# Nanobody substitutions at a helix and strand of YejG

The target was YejG, an uncharacterized protein from Escherichia coli O6:H1. Its modelled binding site comprised a helix, a neighbouring strand and nearby loops.

Target sequence: MTSLQLSIVHRLPQNYRWSAGFAGSKVEPIPQNGPCGDNSLVALKLLSPDGDNAWSVMYKLSQALSDIEVPCSVLECEGEPCLFVNRQDEFAATCRLKNFGVAIAEPFSNYNPF

Starting nanobody (VHH) sequence: EVQLVESGGGLVQPGRSLTLSCAASGFTVSRYLMGWYRQAPGKQRELVALIFVDITRYADSVKGRFTISRDNAKNSIYLQMNSLRPEDTALYYCAKNKERGVVIGGGNDYYWGQGTQVTVSS

In silico complex, binder last:
Amino acid sequence: MTSLQLSIVHRLPQNYRWSAGFAGSKVEPIPQNGPCGDNSLVALKLLSPDGDNAWSVMYKLSQALSDIEVPCSVLECEGEPCLFVNRQDEFAATCRLKNFGVAIAEPFSNYNPF
Amino acid sequence: EVQLVESGGGLVQPGRSLTLSCAASGFTVSRYLMGWYRQAPGKQRELVALIFVDITRYADSVKGRFTISRDNAKNSIYLQMNSLRPEDTALYYCAKNKERGVVIGGGNDYYWGQGTQVTVSS
Repeated sequence: MTSLQLSIVHRLPQNYRWSAGFAGSKVEPIPQNGPCGDNSLVALKLLSPDGDNAWSVMYKLSQALSDIEVPCSVLECEGEPCLFVNRQDEFAATCRLKNFGVAIAEPFSNYNPF
Repeated sequence: EVQLVESGGGLVQPGRSLTLSCAASGFTVSRYLMGWYRQAPGKQRELVALIFVDITRYADSVKGRFTISRDNAKNSIYLQMNSLRPEDTALYYCAKNKERGVVIGGGNDYYWGQGTQVTVSS
């Protein structure tokens, strides 16, 4: 209960897709300006990862999504756990995580020129 | 190369206990999703227990009776099976997820051991 209520995740700007023949278990990045349909994946990453504790947190988040039948995977990206969900499920996943007290940090929006 | 060697199976009476061991080589068990699955004759292989980092998960049929654990120094995982029932009779397999991660809903791709037979009969 306690650690999930203080967790902050952020959506990575990179979009992904399942690698051919490895749906659910391996991802590959979609090139910038490449096709981005309902088959693409959104990646969520902990804002302040705590090593092996980060894996435990992400696994718990993935179970929270599984409880509402949102398919997801926790996979390693550059040494850190990332939670992958289908783009079409992003809204439902975000709402579910917020109901658990998890904050969703947006990518930095720099509309302040200073 | 990845190797998983199960041991500790046998014939036991109902209500007794067994401890299964899975010795791993070719990787570090603490970095991967590991687990125990079982397959009874004529049935599909089913999840028994998973361990990932410091989190464990159990099939409902074994909760409270079975305990999965890991010994990082021996690079091994274990399944303590208490209060065994005839329904627990199966070939028990150690599993190592091929990738570091977890796929919720059973889409994980595993390396498997050869299995160790557990038979519970009166």

On the target, the helix contributed residues from W55 to D67, the strand S73 to E76, and the loops A23 to S25, P71 and C72. Numbering is sequential along each chain, without an antibody scheme. All structures and outcomes here were computed, and none was measured. Each round modified the parent, the best design up to that point.

## The CDR3 loop

Round 1 changed E to G at position 99 of the binder, and predicted binding stayed equally poor. Neither the starting design nor the variant could be placed reliably on the target, so there were no contacts to compare.

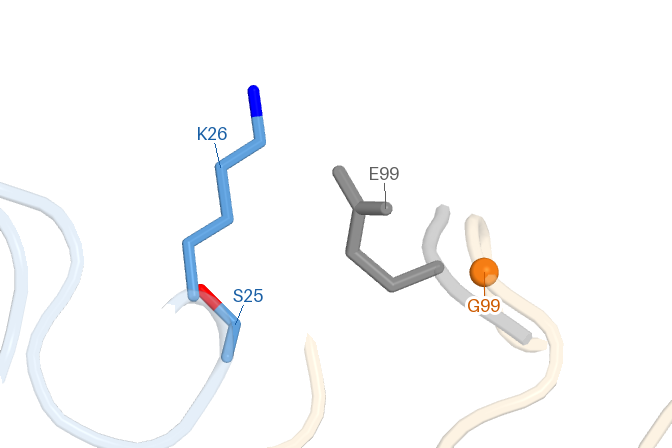
E to G at position 99, with the old side chain gray, the new residue orange and target S25 and K26 blue. Dashes in these pictures mark polar contacts in a single prediction; a bond that most other predictions lack is treated as absent in the text.

In round 2, R to N at position 100 left computed binding just as weak. Exchanging a long cationic side chain for a short amide did not settle the binder's position.

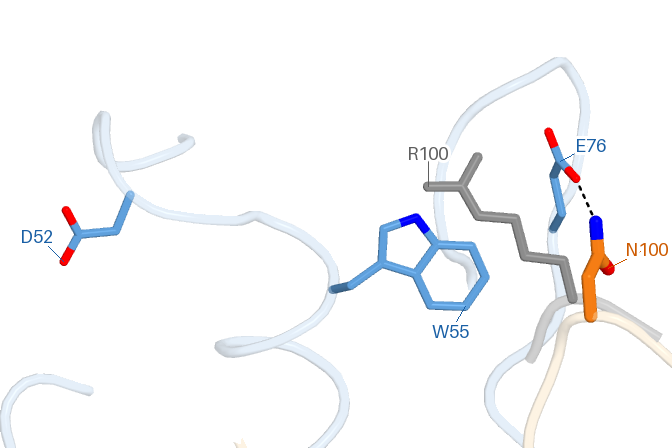
R to N at position 100, with target D52, W55 and E76.

Round 3 combined I to V at position 55 in CDR2 with R to F at position 100 and V to Y at position 103, for no predicted benefit. The added aromatic surface produced no dependable interface.

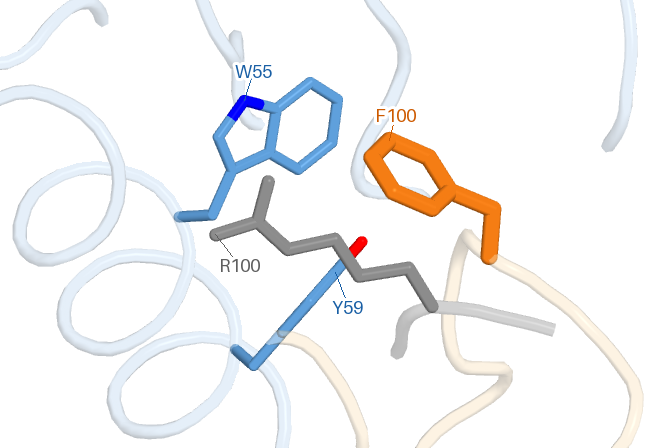
R to F at position 100, with target W55 and Y59 and the old binder laid onto the new pose.

Round 4, I to Y at position 104, was expected to make no difference. Placement was still uncertain, and the starting design remained the parent.

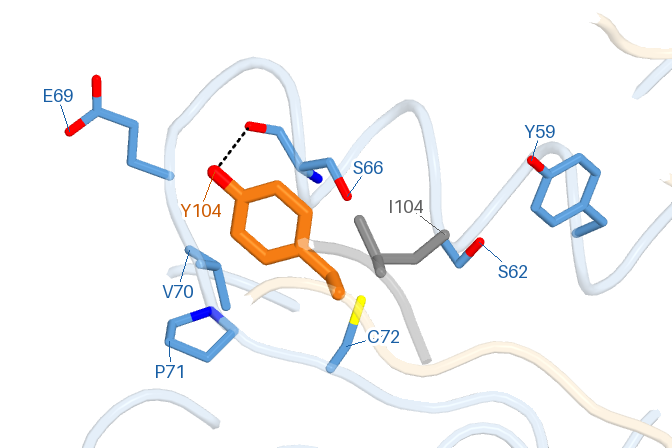
I to Y at position 104, with target Y59, S62, S66 and C72.

With V to S at position 103 in round 5, computed binding went up. A defined interface appeared, in which binder S103 lay against target G24 and hydrogen bonded to the G24 backbone and to target S73. Valine has no hydroxyl, so a small polar side chain probably suited this spot between loop and strand better. The variant became the parent.

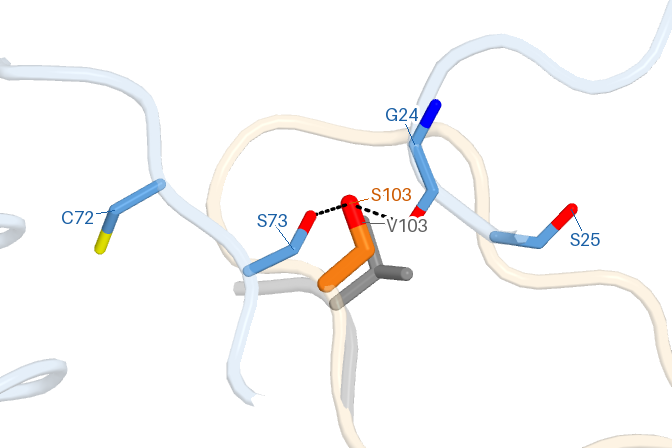
V to S at position 103, with target G24, S25, C72 and S73.

## CDR2 and the target helix

Round 6 changed L to V at position 50, D to N at position 54 and R to H at position 100, and computed binding went down. In the parent, binder L50 grazed target Y59, binder D54 hydrogen bonded to target S56, and binder R100 rested on target W55 while forming a salt bridge with E76. The variant had no reliable placement. Histidine, shorter and mostly neutral, would replace that salt bridge poorly, although its effect was not isolated.

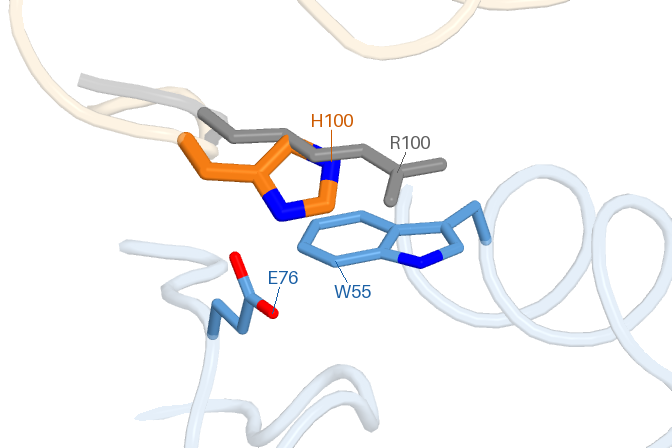
R to H at position 100, with target W55 and E76.

In round 7, V to T at position 53 and E to A at position 99 left predicted binding about level. Binder V53 had only brushed target W55 and S56, whereas T53 packed against both and hydrogen bonded to S56. Binder E99 had formed a salt bridge with target K26, while A99 rested on target S25. Gain and loss may have cancelled, and the parent was kept.

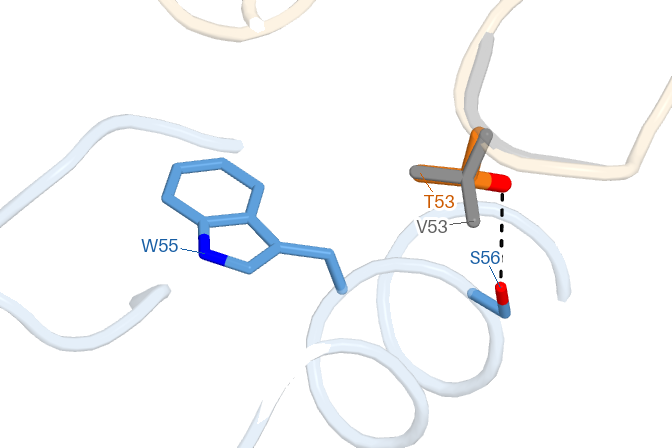
V to T at position 53, with target W55 and S56.

Round 8 changed V to S at position 53 and D to T at position 54, and computed binding rose sharply. Binder residue 53 left target W55 and S56 to pack against Y59. Binder T54 gave up the aspartate's hydrogen bond to S56 and found no lasting partner.

Elsewhere, binder I55 moved from target S56 to Q63, and the binder G101 backbone gained a hydrogen bond to Y59. Binder F52 lost its packing with target W55, as did binder R57 with Q63. CDR2 seemed to have found a better seat further along the helix, although neither substitution could be credited alone. Both were carried forward.

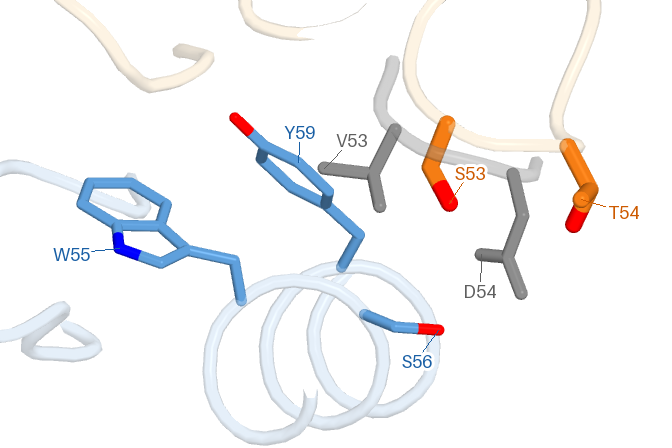
V to S at position 53 and D to T at position 54, with target W55, S56 and Y59.

R to W at position 57, in round 9, was expected to hurt greatly. Binder R57 had hydrogen bonded to target S66, and with tryptophan the complex was no longer well defined. A flexible, charged side chain probably matched this polar end of the helix better than a rigid ring.

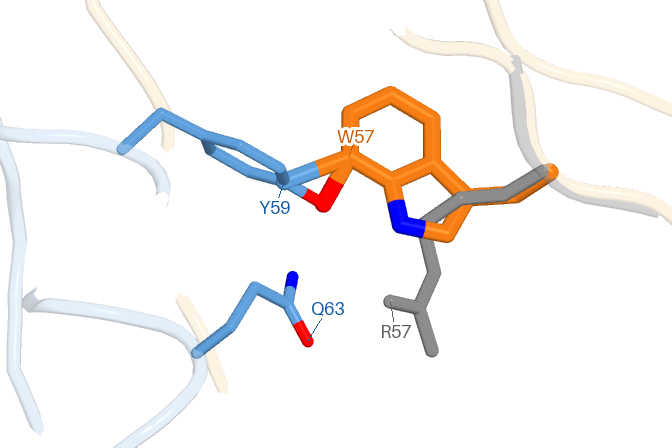
R to W at position 57, with target Y59 and Q63 and the old binder laid onto the new pose.

## CDR3 along the target strand and loops

Round 10 paired V to I at position 102 with S to R at position 103, and computed binding fell steeply. In the parent, binder V102 packed against target Y59 and V74 and bonded to V74 backbone to backbone, while binder S103 linked target G24 and S73. No trustworthy arrangement remained. Arginine may have been too large for the serine's place, but this round could not separate the two substitutions.

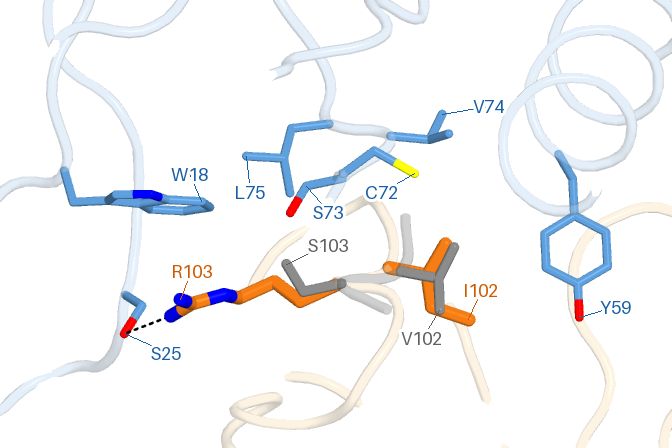
V to I at position 102 and S to R at position 103, with target S25, Y59, S73 and V74.

In round 11, E to V at position 99 with S to R at position 103 brought a large predicted loss. Binder E99 had only skimmed target K26 in this parent, yet the variant could not be placed with confidence. Suspicion fell on binder R103, shared with the previous round.

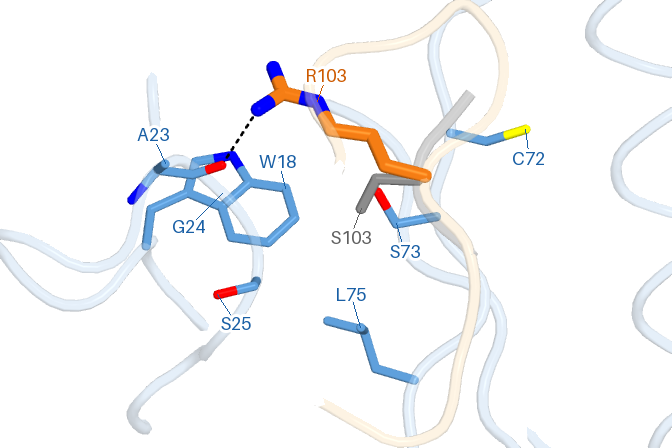
S to R at position 103, with target W18, G24, S25 and S73.

Round 12 changed S to I at position 53, S to P at position 103 and G to T at position 107, and computed binding dropped far below the parent's. Binder S53 had rested on target Y59, and binder G107 had lightly touched target A23 to S25. Proline removed the hydroxyl at 103 and the other substitutions added bulk, but without a settled interface the cause was unresolved.

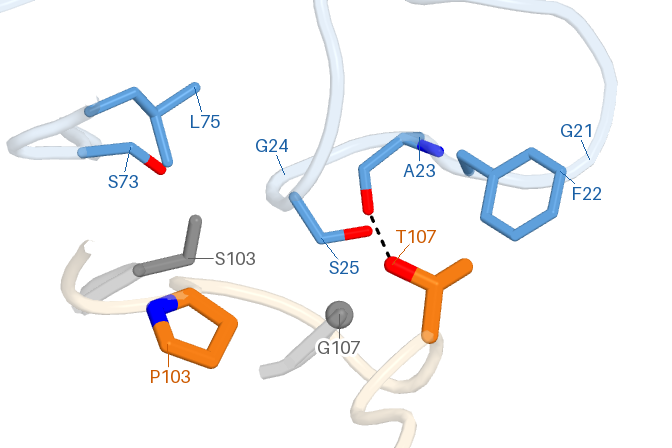
S to P at position 103 and G to T at position 107, with target A23, G24, S25 and S73.

S to V at position 53 and V to F at position 102, in round 13, were together expected to hurt. Binder F102 kept the valine's contacts with target Y59 and V74, but binder residue 53 moved from Y59 to target D52. Binder F52 and I55 slid back to target W55 and S56, and binder G101 lost its bond to Y59, while binder E99 regained packing with target K26. This largely reversed the shift of round 8, whose design remained the parent.

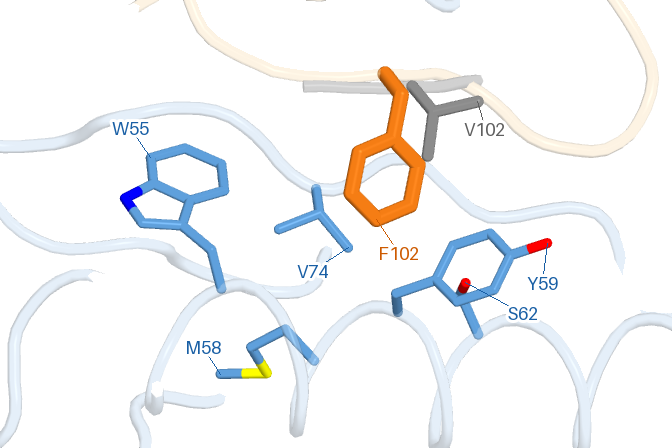
V to F at position 102, with target W55, M58, Y59, S62 and V74.

Round 14 introduced E to V at position 99, V to I at position 102 and I to W at position 104, and computed binding went up. Binder V99 made only glancing contact with target S25 and L75, and binder I102 preserved the contacts of V102. Binder W104 retained the isoleucine's packing against target S66 and C72 and its backbone bond to C72. It added packing against target S62 and Q63, and hydrogen bonds to the S62 side chain and backbone.

The broad indole ring, with its NH donor, was the likeliest source of the gain, though it was not tested alone. All three substitutions entered the parent. Their tolerance of V99 and I102 also strengthened the case against R103 in rounds 10 and 11.

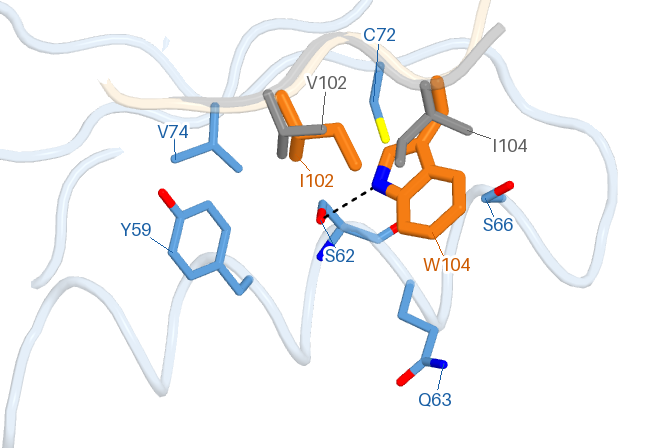
I to W at position 104 and V to I at position 102, with target Y59, S62, Q63, S66, C72 and V74.

In round 15, S to P at position 103 sent computed binding sharply down. The serine's links to target G24 and S73 gave way to an uncertain placement. Proline lacks both a hydroxyl and a backbone NH, and its ring may also have distorted the segment pairing with target C72 and V74.

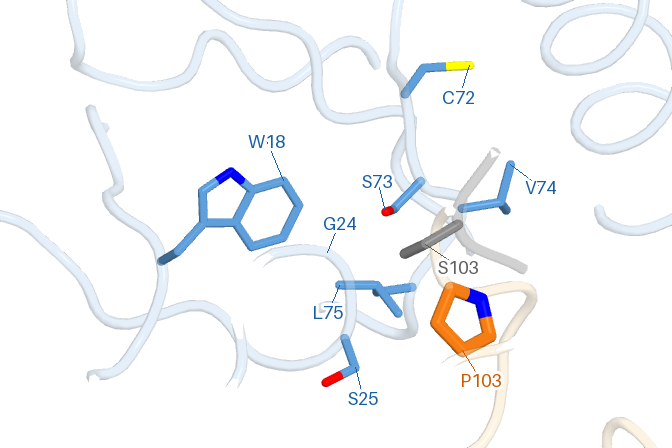
S to P at position 103, with target G24, C72, S73 and V74.

Round 16, I to F at position 102, was expected to hurt severely. Binder F102 still contacted target Y59 and V74 and kept the backbone bond, but its neighbours shifted. Binder S103 lost its hydrogen bond to target G24, and binder I55 moved from target Q63 to S56. Binder F52 and S53 gained contacts with target W55 and S56, respectively. The ring apparently fitted only by displacing the surrounding interface.

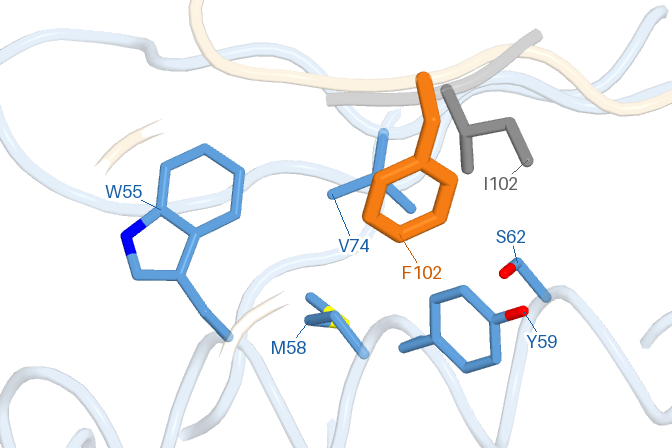
I to F at position 102, with target W55, M58, Y59, S62 and V74.

Round 17 combined I to F at position 102 with N to G at position 108, and predicted binding was much weaker. Binder residue 108 barely reached target G24 in either form, while binder F102 added packing against target W55, M58 and S62. However, binder F52 exchanged target Y59 for W55, binder S53 engaged target D52, and binder I55 and S103 lost their packing with target Q63 and G24. Extra local contact evidently did not repay the drift along the helix, which accompanied every F102 variant.

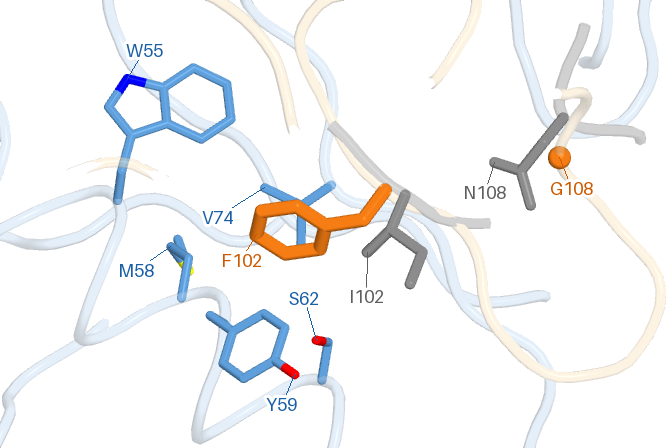
I to F at position 102 and N to G at position 108, with target W55, M58, Y59, S62 and V74.

In round 18, R to Y at position 57, G to S at position 101 and S to N at position 103 lowered computed binding greatly. In this parent, binder R57 formed a salt bridge with target D67, the binder G101 backbone bonded to target Y59, and binder S103 joined target G24 and S73. The variant had no dependable placement. Lost charge, reduced backbone freedom or the larger amide could each have contributed.

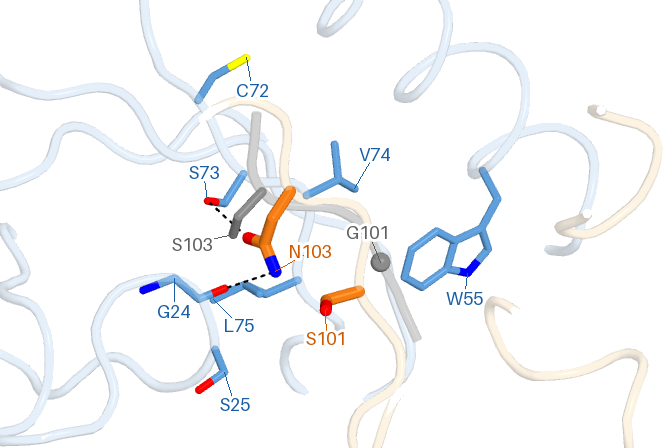
G to S at position 101 and S to N at position 103, with target G24, W55, S73 and V74.

## The whole interface

The best design came from round 14, with predicted binding far above that of the start. It carried S53, T54, V99, I102, S103 and W104.

Final sequence: EVQLVESGGGLVQPGRSLTLSCAASGFTVSRYLMGWYRQAPGKQRELVALIFSTITRYADSVKGRFTISRDNAKNSIYLQMNSLRPEDTALYYCAKNKVRGISWGGGNDYYWGQGTQVTVSS

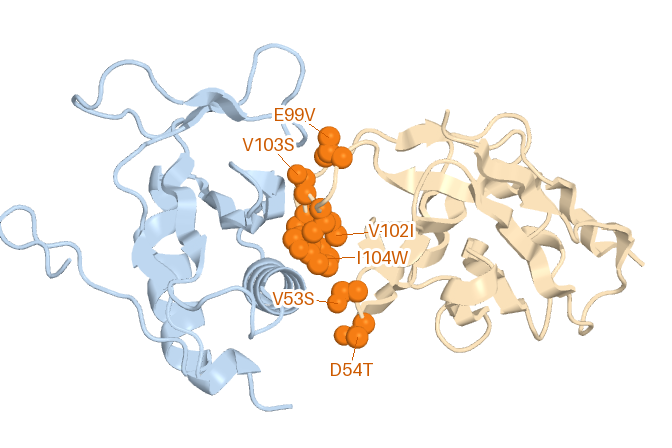
The final complex, with the target pale blue, the binder pale orange and side chains that differ from the start as orange spheres.

The predictions favored a binder whose CDR3 backbone paired with target C72 and V74. Along that segment, they preferred a medium aliphatic side chain at 102 against target Y59 and V74, serine at 103 between target G24 and S73, and probably tryptophan at 104 reaching target S62. Binder G101 bonded to Y59 through its backbone, and binder R100 covered target W55. In CDR2, the favored arrangement put binder F52 and a small S53 on Y59, hydrophobic I55 across target Y59, K60 and Q63, and cationic R57 beside target D67.

The predictions argued against phenylalanine at 102, proline at 103 and tryptophan at 57, each tested alone, and less directly against larger residues at 103. Overall, they favored side chains that kept CDR2 seated at target Y59 and Q63 over those that added contacts while drawing it toward target D52, W55 and S56.